An arginine flanked by acidic residues marked one helix of the target, a Rap1a immunity protein domain-containing protein from Bradyrhizobium sp. The binder was a nanobody of 113 residues, numbered here sequentially along the chain rather than by an antibody scheme.

Target sequence: MIKSPGIAIIASITMLPGGLPASDANAQALTVEQFQHPKGERDLNYNKSYLEGIRDGLIAYNMSVEDRLFCLGGMPPLLTFEQASDTLLKWARKRKGDAAGLPLGLALLYSLKESFPCKSPPR

Starting nanobody: DVQLVESGGGLVQPGGSLRLSCAASESSSTGGLSAWYRQGPGEQRELVAVITAAGTTGYADSVKGRFTISRDNAKNMVYLLMSNLRPEDTAVYYCNRGGSIPWGQGTQVTVSS

Computed backbone of the complex, before any changes:
């Protein structure tokens, strides 16, 4: 007769936690090194979309907080892919490989903070 | 190529409301950040509001609490609901996606008593 519905329930429970890895946000993060060394056109296209997504998220977050993380000034913040990429890559080159393992999102944030610092009145 | 067309501008009294629309001729451009900018008389173009594909929003300090950006991904539309309008909101309003150039013609908003 039919006697194994309990096995399917157990298998379903054990499969689900492994299939939804939302707990490790950096497990799939693109690194600075991976961005610097694409291996063909698929990587170039993926890297572009990835950087554009991070750029958009950082700009939106930065506009939503009172204490800005970076300040684009009175100029319209027209960060094309090329502008964001050049900012990040210049920043990474100054660090002489120390940034290679950083998630791209953190590297972009730090590069924007350095290139577009918020006003700080000197004393 | 995708064209973005702004509409919904007009003349309105202080305290009034307007809804701006940004239509795309195709859905294929970037799926990323959408934004509204404005340029007042004799001023540089400034970023007013942004919305990501996931729906995260950000606003310039001058419009927080008065303006609401939204999007309809199925229709590839972006909106700007402007409430409690003030004379200093008078500008040409432009939509943009991913920092694309060139700018469209924009839509004029005039707030005058």
């Amino acid at each position: 007769m039919i006697k194994s519905p309990g096995i399917a329930i157990i298998a379903s429970i054990t499969m689900l936690p492994g299939g939804l890895p939302a707990s490790d946000a950096n497990a799939q993060a693109l690194t600075v090194e991976q961005f610097q060394h694409p291996k063909g056109e698929r990587d170039l296209n993926y890297n572009k979309s990835y950087l554009e997504g991070i750029r958009d998220g950082l700009i939106a977050y930065n506009m939503s907080v009172e204490d800005r993380l970076f300040c684009l000034g009175g100029m319209p913040p027209l960060l094309t892919f090329e502008q964001a990429s050049d900012t990040l890559l210049k920043w990474a080159r100054k660090r002489k490989g120390d940034a290679a393992g950083l998630p791209l999102g953190l590297a972009l944030l730090y590069s924007l903070k350095e290139s577009f610092p918020c006003k700080s009145p000197p004393r | 190529d995708v064209q973005l067309v702004e509409s919904g501008g007009g003349l309105v009294q202080p305290g009034g409301s307007l809804r701006l629309s940004c239509a795309a001729s195709e859905s294929s451009s970037t799926g990323g950040l959408s934004a509204w900018y404005r340029q007042g008389p004799g001023e540089q173009r400034e970023l007013v509001a942004v919305i990501t594909a996931a729906g995260t929003t950000g606003y310039a300090d001058s419009v927080k609490g008065r303006f609401t950006i939204s999007r309809d991904n199925a229709k590839n539309m972006v909106y700007l609901l402007m409430s409690n309008l003030r004379p200093e909101d008078t500008a040409v309003y432009y939509c943009n996606r991913g920092g694309s150039i060139p700018w469209g013609q924009g839509t004029q908003v005039t707030v005058s008593s």

All structures and binding outcomes described here were computed, not measured. Each candidate was made from the best design so far, called the parent, and compared with it.

With L33P in CDR1 and T52S in CDR2, predicted binding weakened. Proline restricts the backbone, and serine lacks the methyl group of threonine, but neither parent nor candidate could be placed reliably on the target, so no contact explained the loss. Both edits were discarded.

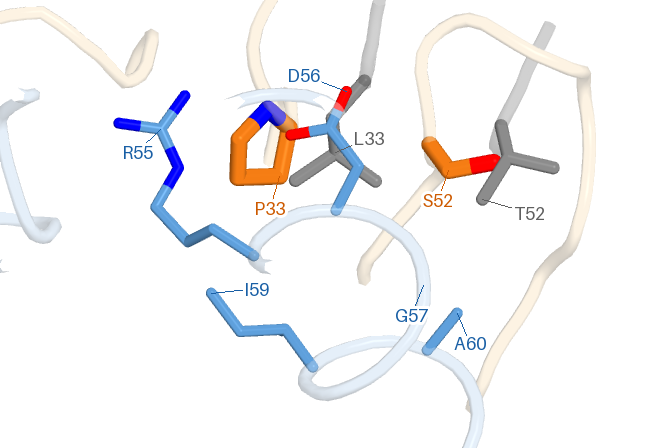
L33P and T52S near target Arg55, Asp56 and Ile59, with old side chains gray, new ones orange and target residues blue. Each close-up shows one of several predicted models, with close polar atoms joined by dashes; the text follows the consensus of the predictions, so the two can differ.

Next, L33I in CDR1 and V50S in CDR2 were examined. Modelled binding was diminished by the pair. One edit moved a branch closer to the backbone and the other made a hydrophobic position polar. The binding geometry remained uncertain, and the starting design stayed the parent.

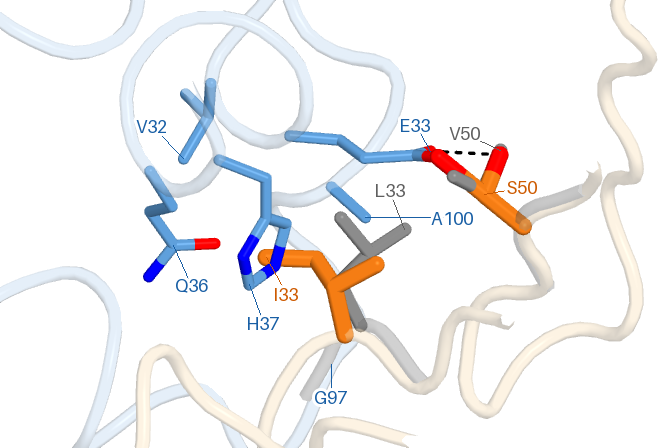
L33I and V50S, with the old binder laid onto the new pose, near target Glu33, Gln36 and His37.

The G99E candidate, edited in CDR3, was predicted to bind more strongly than the parent. A credible complex now appeared, in which binder Glu99 formed a salt bridge with target Arg55, hydrogen-bonded to the backbone of target Phe81 and lay against target Glu52. Glycine had no side chain to offer, and the new interactions apparently outweighed repulsion from the target's nearby Glu52 and Glu82. G99E was carried forward.

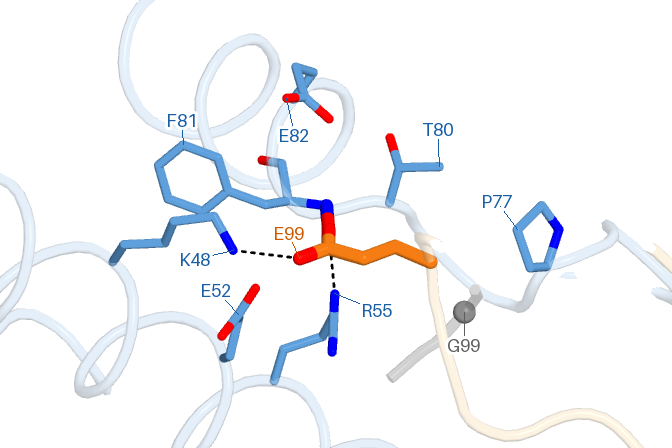
G99E with target Glu52, Arg55, Phe81 and Glu82.

In the mutant carrying T56M in CDR2 and I101E in CDR3, computed binding was enhanced. Binder Thr56 had only grazed target Ala60, whereas the longer, flexible methionine rested on both Ala60 and Tyr61, a suitably nonpolar surface. Binder Glu101 met target Pro77, where isoleucine had found no lasting partner. Elsewhere, binder Thr52 settled against target Asp56, and binder Lys64 was no longer near the like charge of target Arg68. Either edit could have supplied the gain, and both were kept.

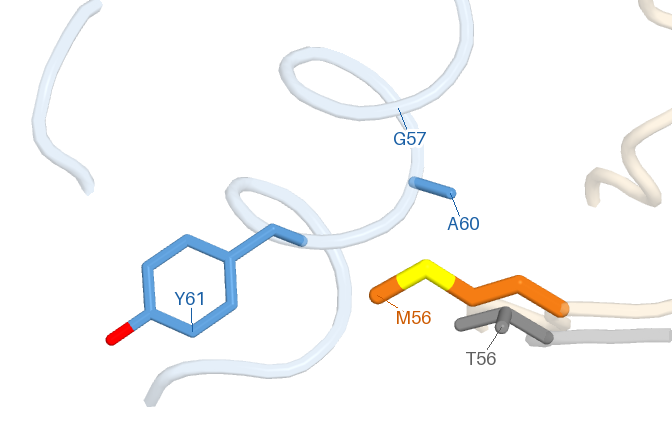
T56M with target Gly57, Ala60 and Tyr61.

Given L33M in CDR1 and G98Y in CDR3, predicted binding rose sharply. Binder Gly98 had scarcely reached target Leu79. Tyrosine hydrogen-bonded to that residue's backbone and packed against target Arg55, Ile59 and Leu78, a setting suited to a ring with a polar tip. Binder Met33 retained leucine's packing with target Asp56 and Ile59, but lost the Leu78 contact and a backbone hydrogen bond to Asp56.

Binder Trp103 also left target Pro76, and binder Lys64 again approached target Arg68. The new contacts plausibly repaid these costs, although this comparison could not divide the credit between the edits. Both entered the parent.

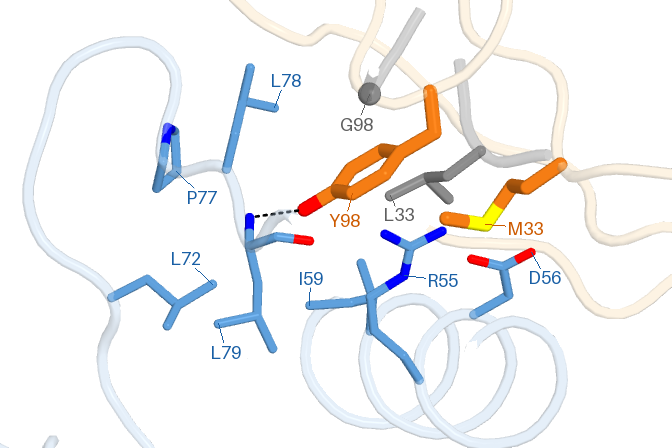
G98Y and L33M with target Arg55, Asp56, Ile59, Leu78 and Leu79.

The expected affinity of the candidate with S28I and G31L, both in CDR1, was far lower than the parent's. Neither position held a steady contact with the target before or after. Binder Tyr98 gained packing with target Leu79, while binder Thr57 lost its backbone hydrogen bond to target Ser64, suggesting an indirect disturbance. The pair was dropped.

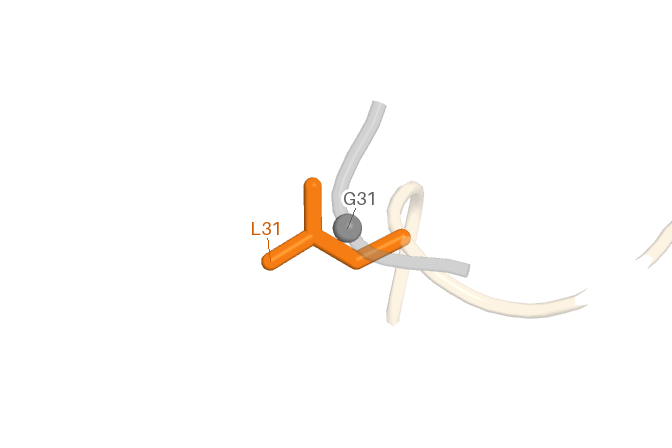
G31L, with no target residue close enough to draw.

With G31L alone, modelled binding weakened greatly, so this edit was harmful even without S28I and was not kept. Contacts offered no explanation, since neither residue engaged the target. Glycine may have allowed CDR1 a backbone shape that leucine could not easily adopt.

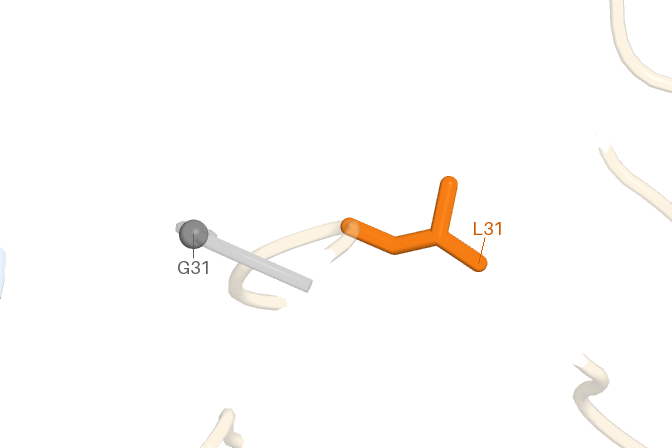
G31L, with the old binder laid onto the new pose and no target residue in drawing range.

G31L was then examined together with S100G in CDR3. Predicted binding was diminished, though less severely than by G31L alone. Both positions again lacked stable target contacts. Added freedom in CDR3 may have softened the penalty, but the parent was retained.

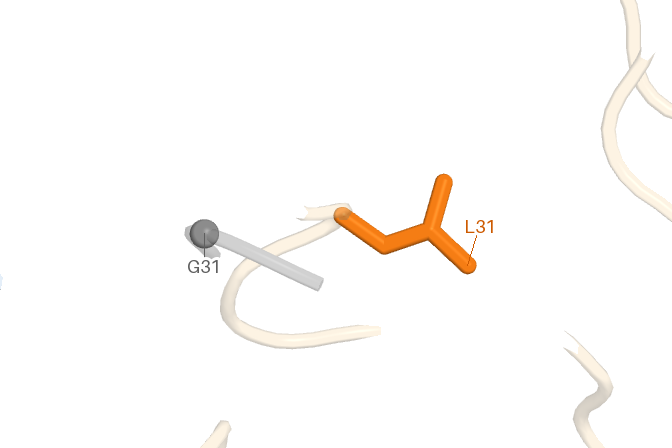
G31L in the double mutant, with the old binder laid onto the new pose and no target residue near enough to show.

The G58V candidate, edited in CDR2, was computed to bind far more weakly than the parent. Binder Gly58 had lightly brushed target Ala60, Met63 and Ser64, and with valine no dependable complex emerged. A glycine so near a helix probably left too little room for a branched side chain. The edit was rejected.

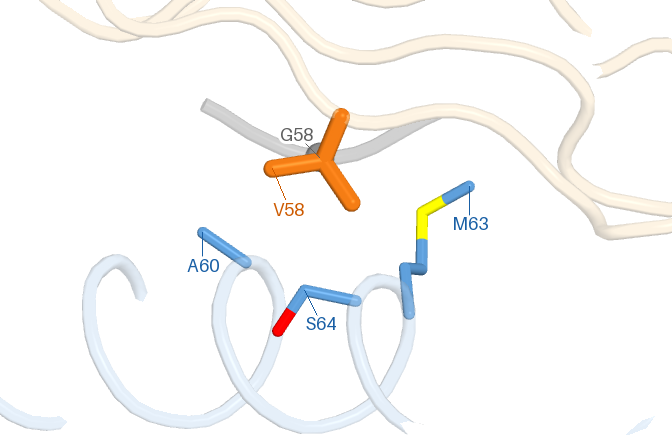
G58V with target Ala60, Met63 and Ser64.

In mutant Y98L, predicted binding was greatly diminished. Leucine at this CDR3 position still touched target Arg55, Ile59 and Leu78, but the hydrogen bond to the backbone of target Leu79 disappeared, as did that between binder Thr57 and target Ser64. Hydrophobic packing alone seemed insufficient, and tyrosine stayed.

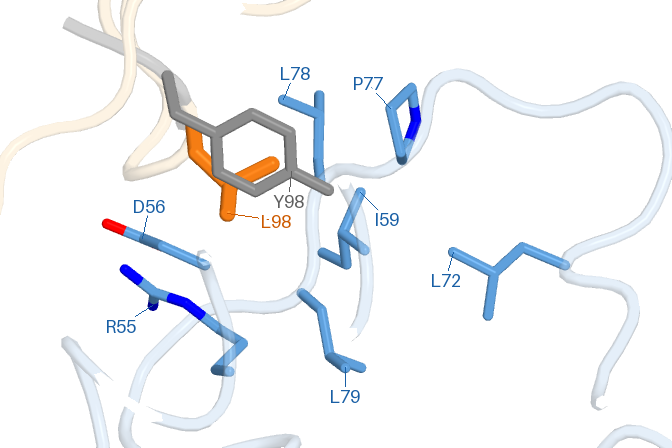
Y98L with target Arg55, Ile59, Leu78 and Leu79.

Given Y59F in CDR2 and E99H in CDR3, modelled binding dropped. Either ring at binder position 59 merely skimmed target Met63. Binder His99 kept glutamate's contact with target Thr80 and added one with Leu78, but gave up the Arg55 salt bridge and the Phe81 backbone hydrogen bond. Relief from the neighboring acids apparently did not compensate, although a cost from Y59F could not be excluded. Neither edit was kept.

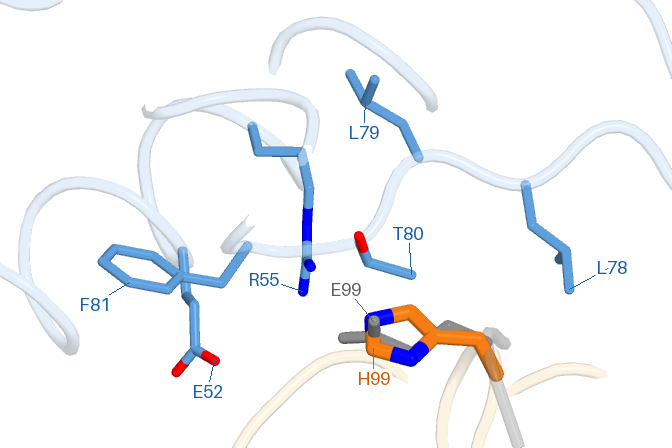
E99H with target Arg55, Leu78, Thr80 and Phe81.

The expected affinity of the T57S candidate was about the same as the parent's. This CDR2 residue hydrogen-bonded to target Ser64 through its backbone, which serine did too, so threonine's methyl group seemed to matter little. With nothing gained, the parent remained.

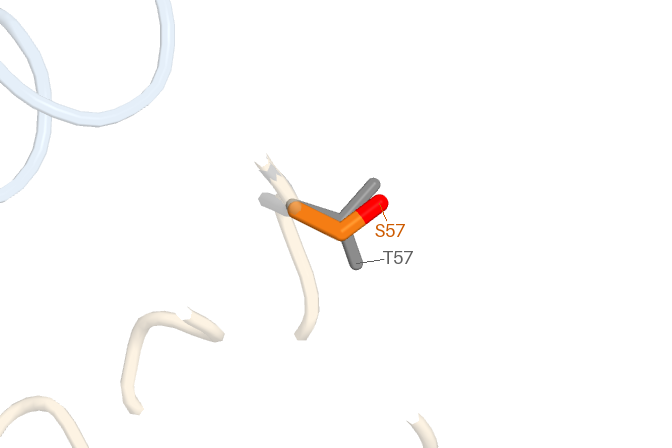
T57S, with no target residue close enough to draw.

With V50P and T57I, both in CDR2, predicted binding weakened severely. In the parent, Val50 lay against target Ala60 and Met63 and Thr57 bonded to target Ser64, but the candidate had no well-defined placement. Proline, lacking an amide hydrogen, may have disrupted the binder's strand, though isoleucine's extra bulk could also have contributed. Both were discarded.

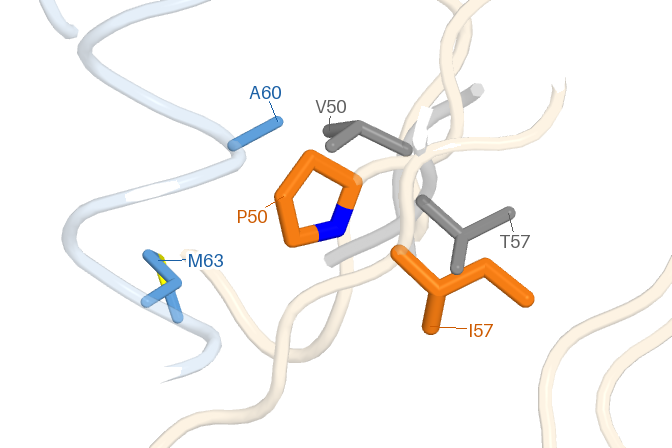
V50P and T57I with target Ala60 and Met63.

Y98F was examined next. Computed binding was greatly diminished by it. Phenylalanine contacted target Ile59, Leu78 and Leu79, but lost the packing with Arg55 and the hydrogen bond to the Leu79 backbone. Because only a hydroxyl group had been removed, the result suggested, in agreement with Y98L, that this group anchored the ring. Binder Tyr98 was retained.

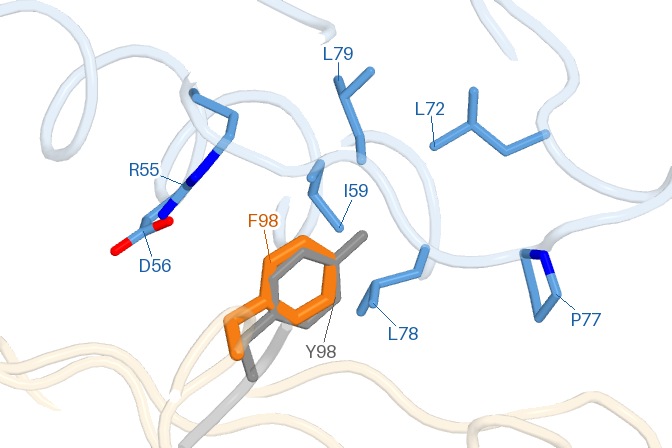
Y98F with target Arg55, Ile59, Leu78 and Leu79.

The candidate combining G32L in CDR1 with G58F in CDR2 was predicted to bind much more weakly than the parent. Binder Gly32 had just reached target Asp56, and binder Gly58 sat farther along the same helix. With both enlarged, the nanobody could no longer be positioned with confidence. Crowding at position 58 would agree with G58V, but the two effects were not separated. The glycines stayed.

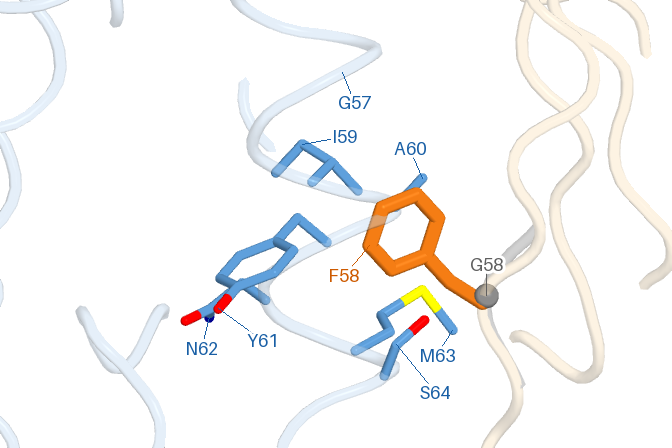
G58F, with the candidate laid onto the parent's pose, near target Ala60, Met63 and Ser64.

In the CDR2 mutant with V50I and T52I, modelled binding was sharply diminished. Binder Val50 had fitted against target Ala60 and Met63, and binder Thr52 against target Asp56, whereas the candidate yielded no trustworthy arrangement. Both edits added bulk, and one removed a hydroxyl beside an acid, perhaps more than this close fit could tolerate. Neither was carried forward.

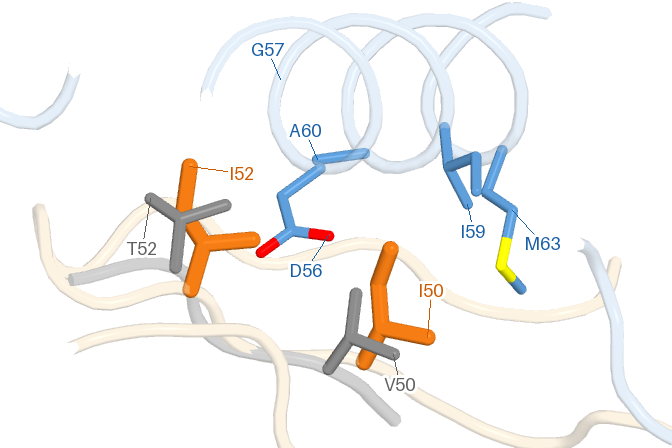
V50I and T52I with target Asp56, Ala60 and Met63.

Given Y98W, predicted binding dropped steeply. Tyrosine had nestled among target Arg55, Ile59 and Leu78, but the tryptophan complex was too uncertain for contacts to be read. The larger ring probably fitted poorly or could not reproduce the hydrogen bond to target Leu79. The parent was unchanged.

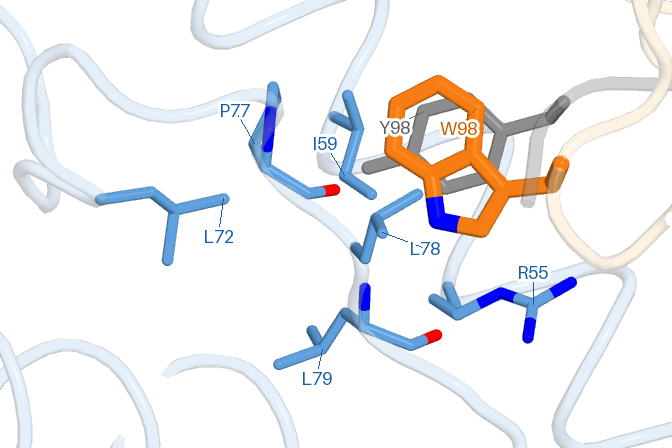
Y98W with target Arg55, Ile59, Leu78 and Leu79.

The expected affinity of the candidate with G32L in CDR1 and T52N in CDR2 was far lower than the parent's. Both original residues had bordered target Asp56, and their replacement left no reliable complex. Leucine may have crowded that spot, or asparagine may have lost threonine's fit, but neither was tried alone. Both were rejected.

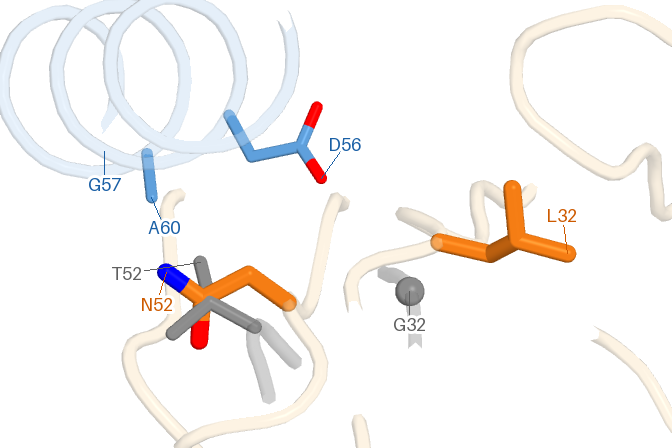
T52N and G32L with target Asp56, Gly57 and Ala60.

The best design overall therefore carried L33M, T56M, G98Y, G99E and I101E. It was predicted to bind far better than the starting nanobody, and its interface was modelled with moderate confidence.

Final nanobody: DVQLVESGGGLVQPGGSLRLSCAASESSSTGGMSAWYRQGPGEQRELVAVITAAGMTGYADSVKGRFTISRDNAKNMVYLLMSNLRPEDTAVYYCNRYESEPWGQGTQVTVSS

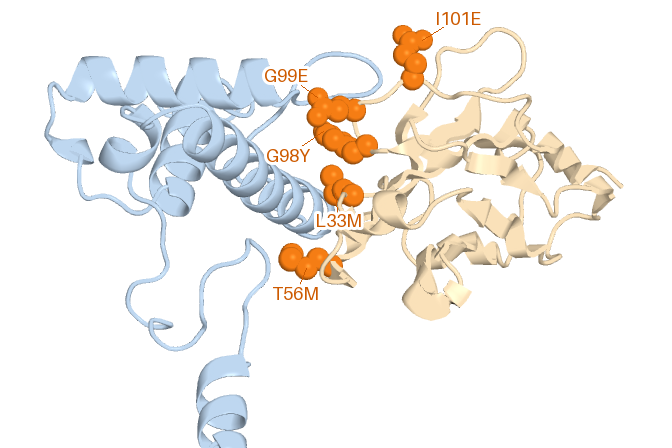
The final complex, with the target pale blue, the binder pale orange and side chains that differ from the start as orange spheres.

Against this target, the predictions favored two adjacent CDR3 anchors around target Arg55. Binder position 98 called for tyrosine, whose ring covered target Arg55, Ile59 and Leu78 while its hydroxyl reached the Leu79 backbone. Position 99 was best served by glutamate, which paired with target Arg55 and bonded to the Phe81 backbone despite the acids nearby.

Along the target helix, the favored design placed Met33 on target Asp56 and Ile59, compact Val50 on Ala60 and Met63, small, polar Thr52 on Asp56, and flexible Met56 on Gly57, Ala60 and Tyr61. Binder position 57 acted through its backbone and accepted threonine or serine. The framework extended the interface, with binder Tyr37, Gln44 and Leu47 against target Pro76, Met75 and Met63 respectively, and binder Asp61 in a salt bridge with target Arg68.

The predictions disfavored leucine, phenylalanine or tryptophan in place of binder Tyr98, and bulky replacements for binder Gly31 and Gly58. On the less certain evidence of paired edits, they also argued against altering binder Gly32, Val50 and Thr52, small residues that lay close to the target helix.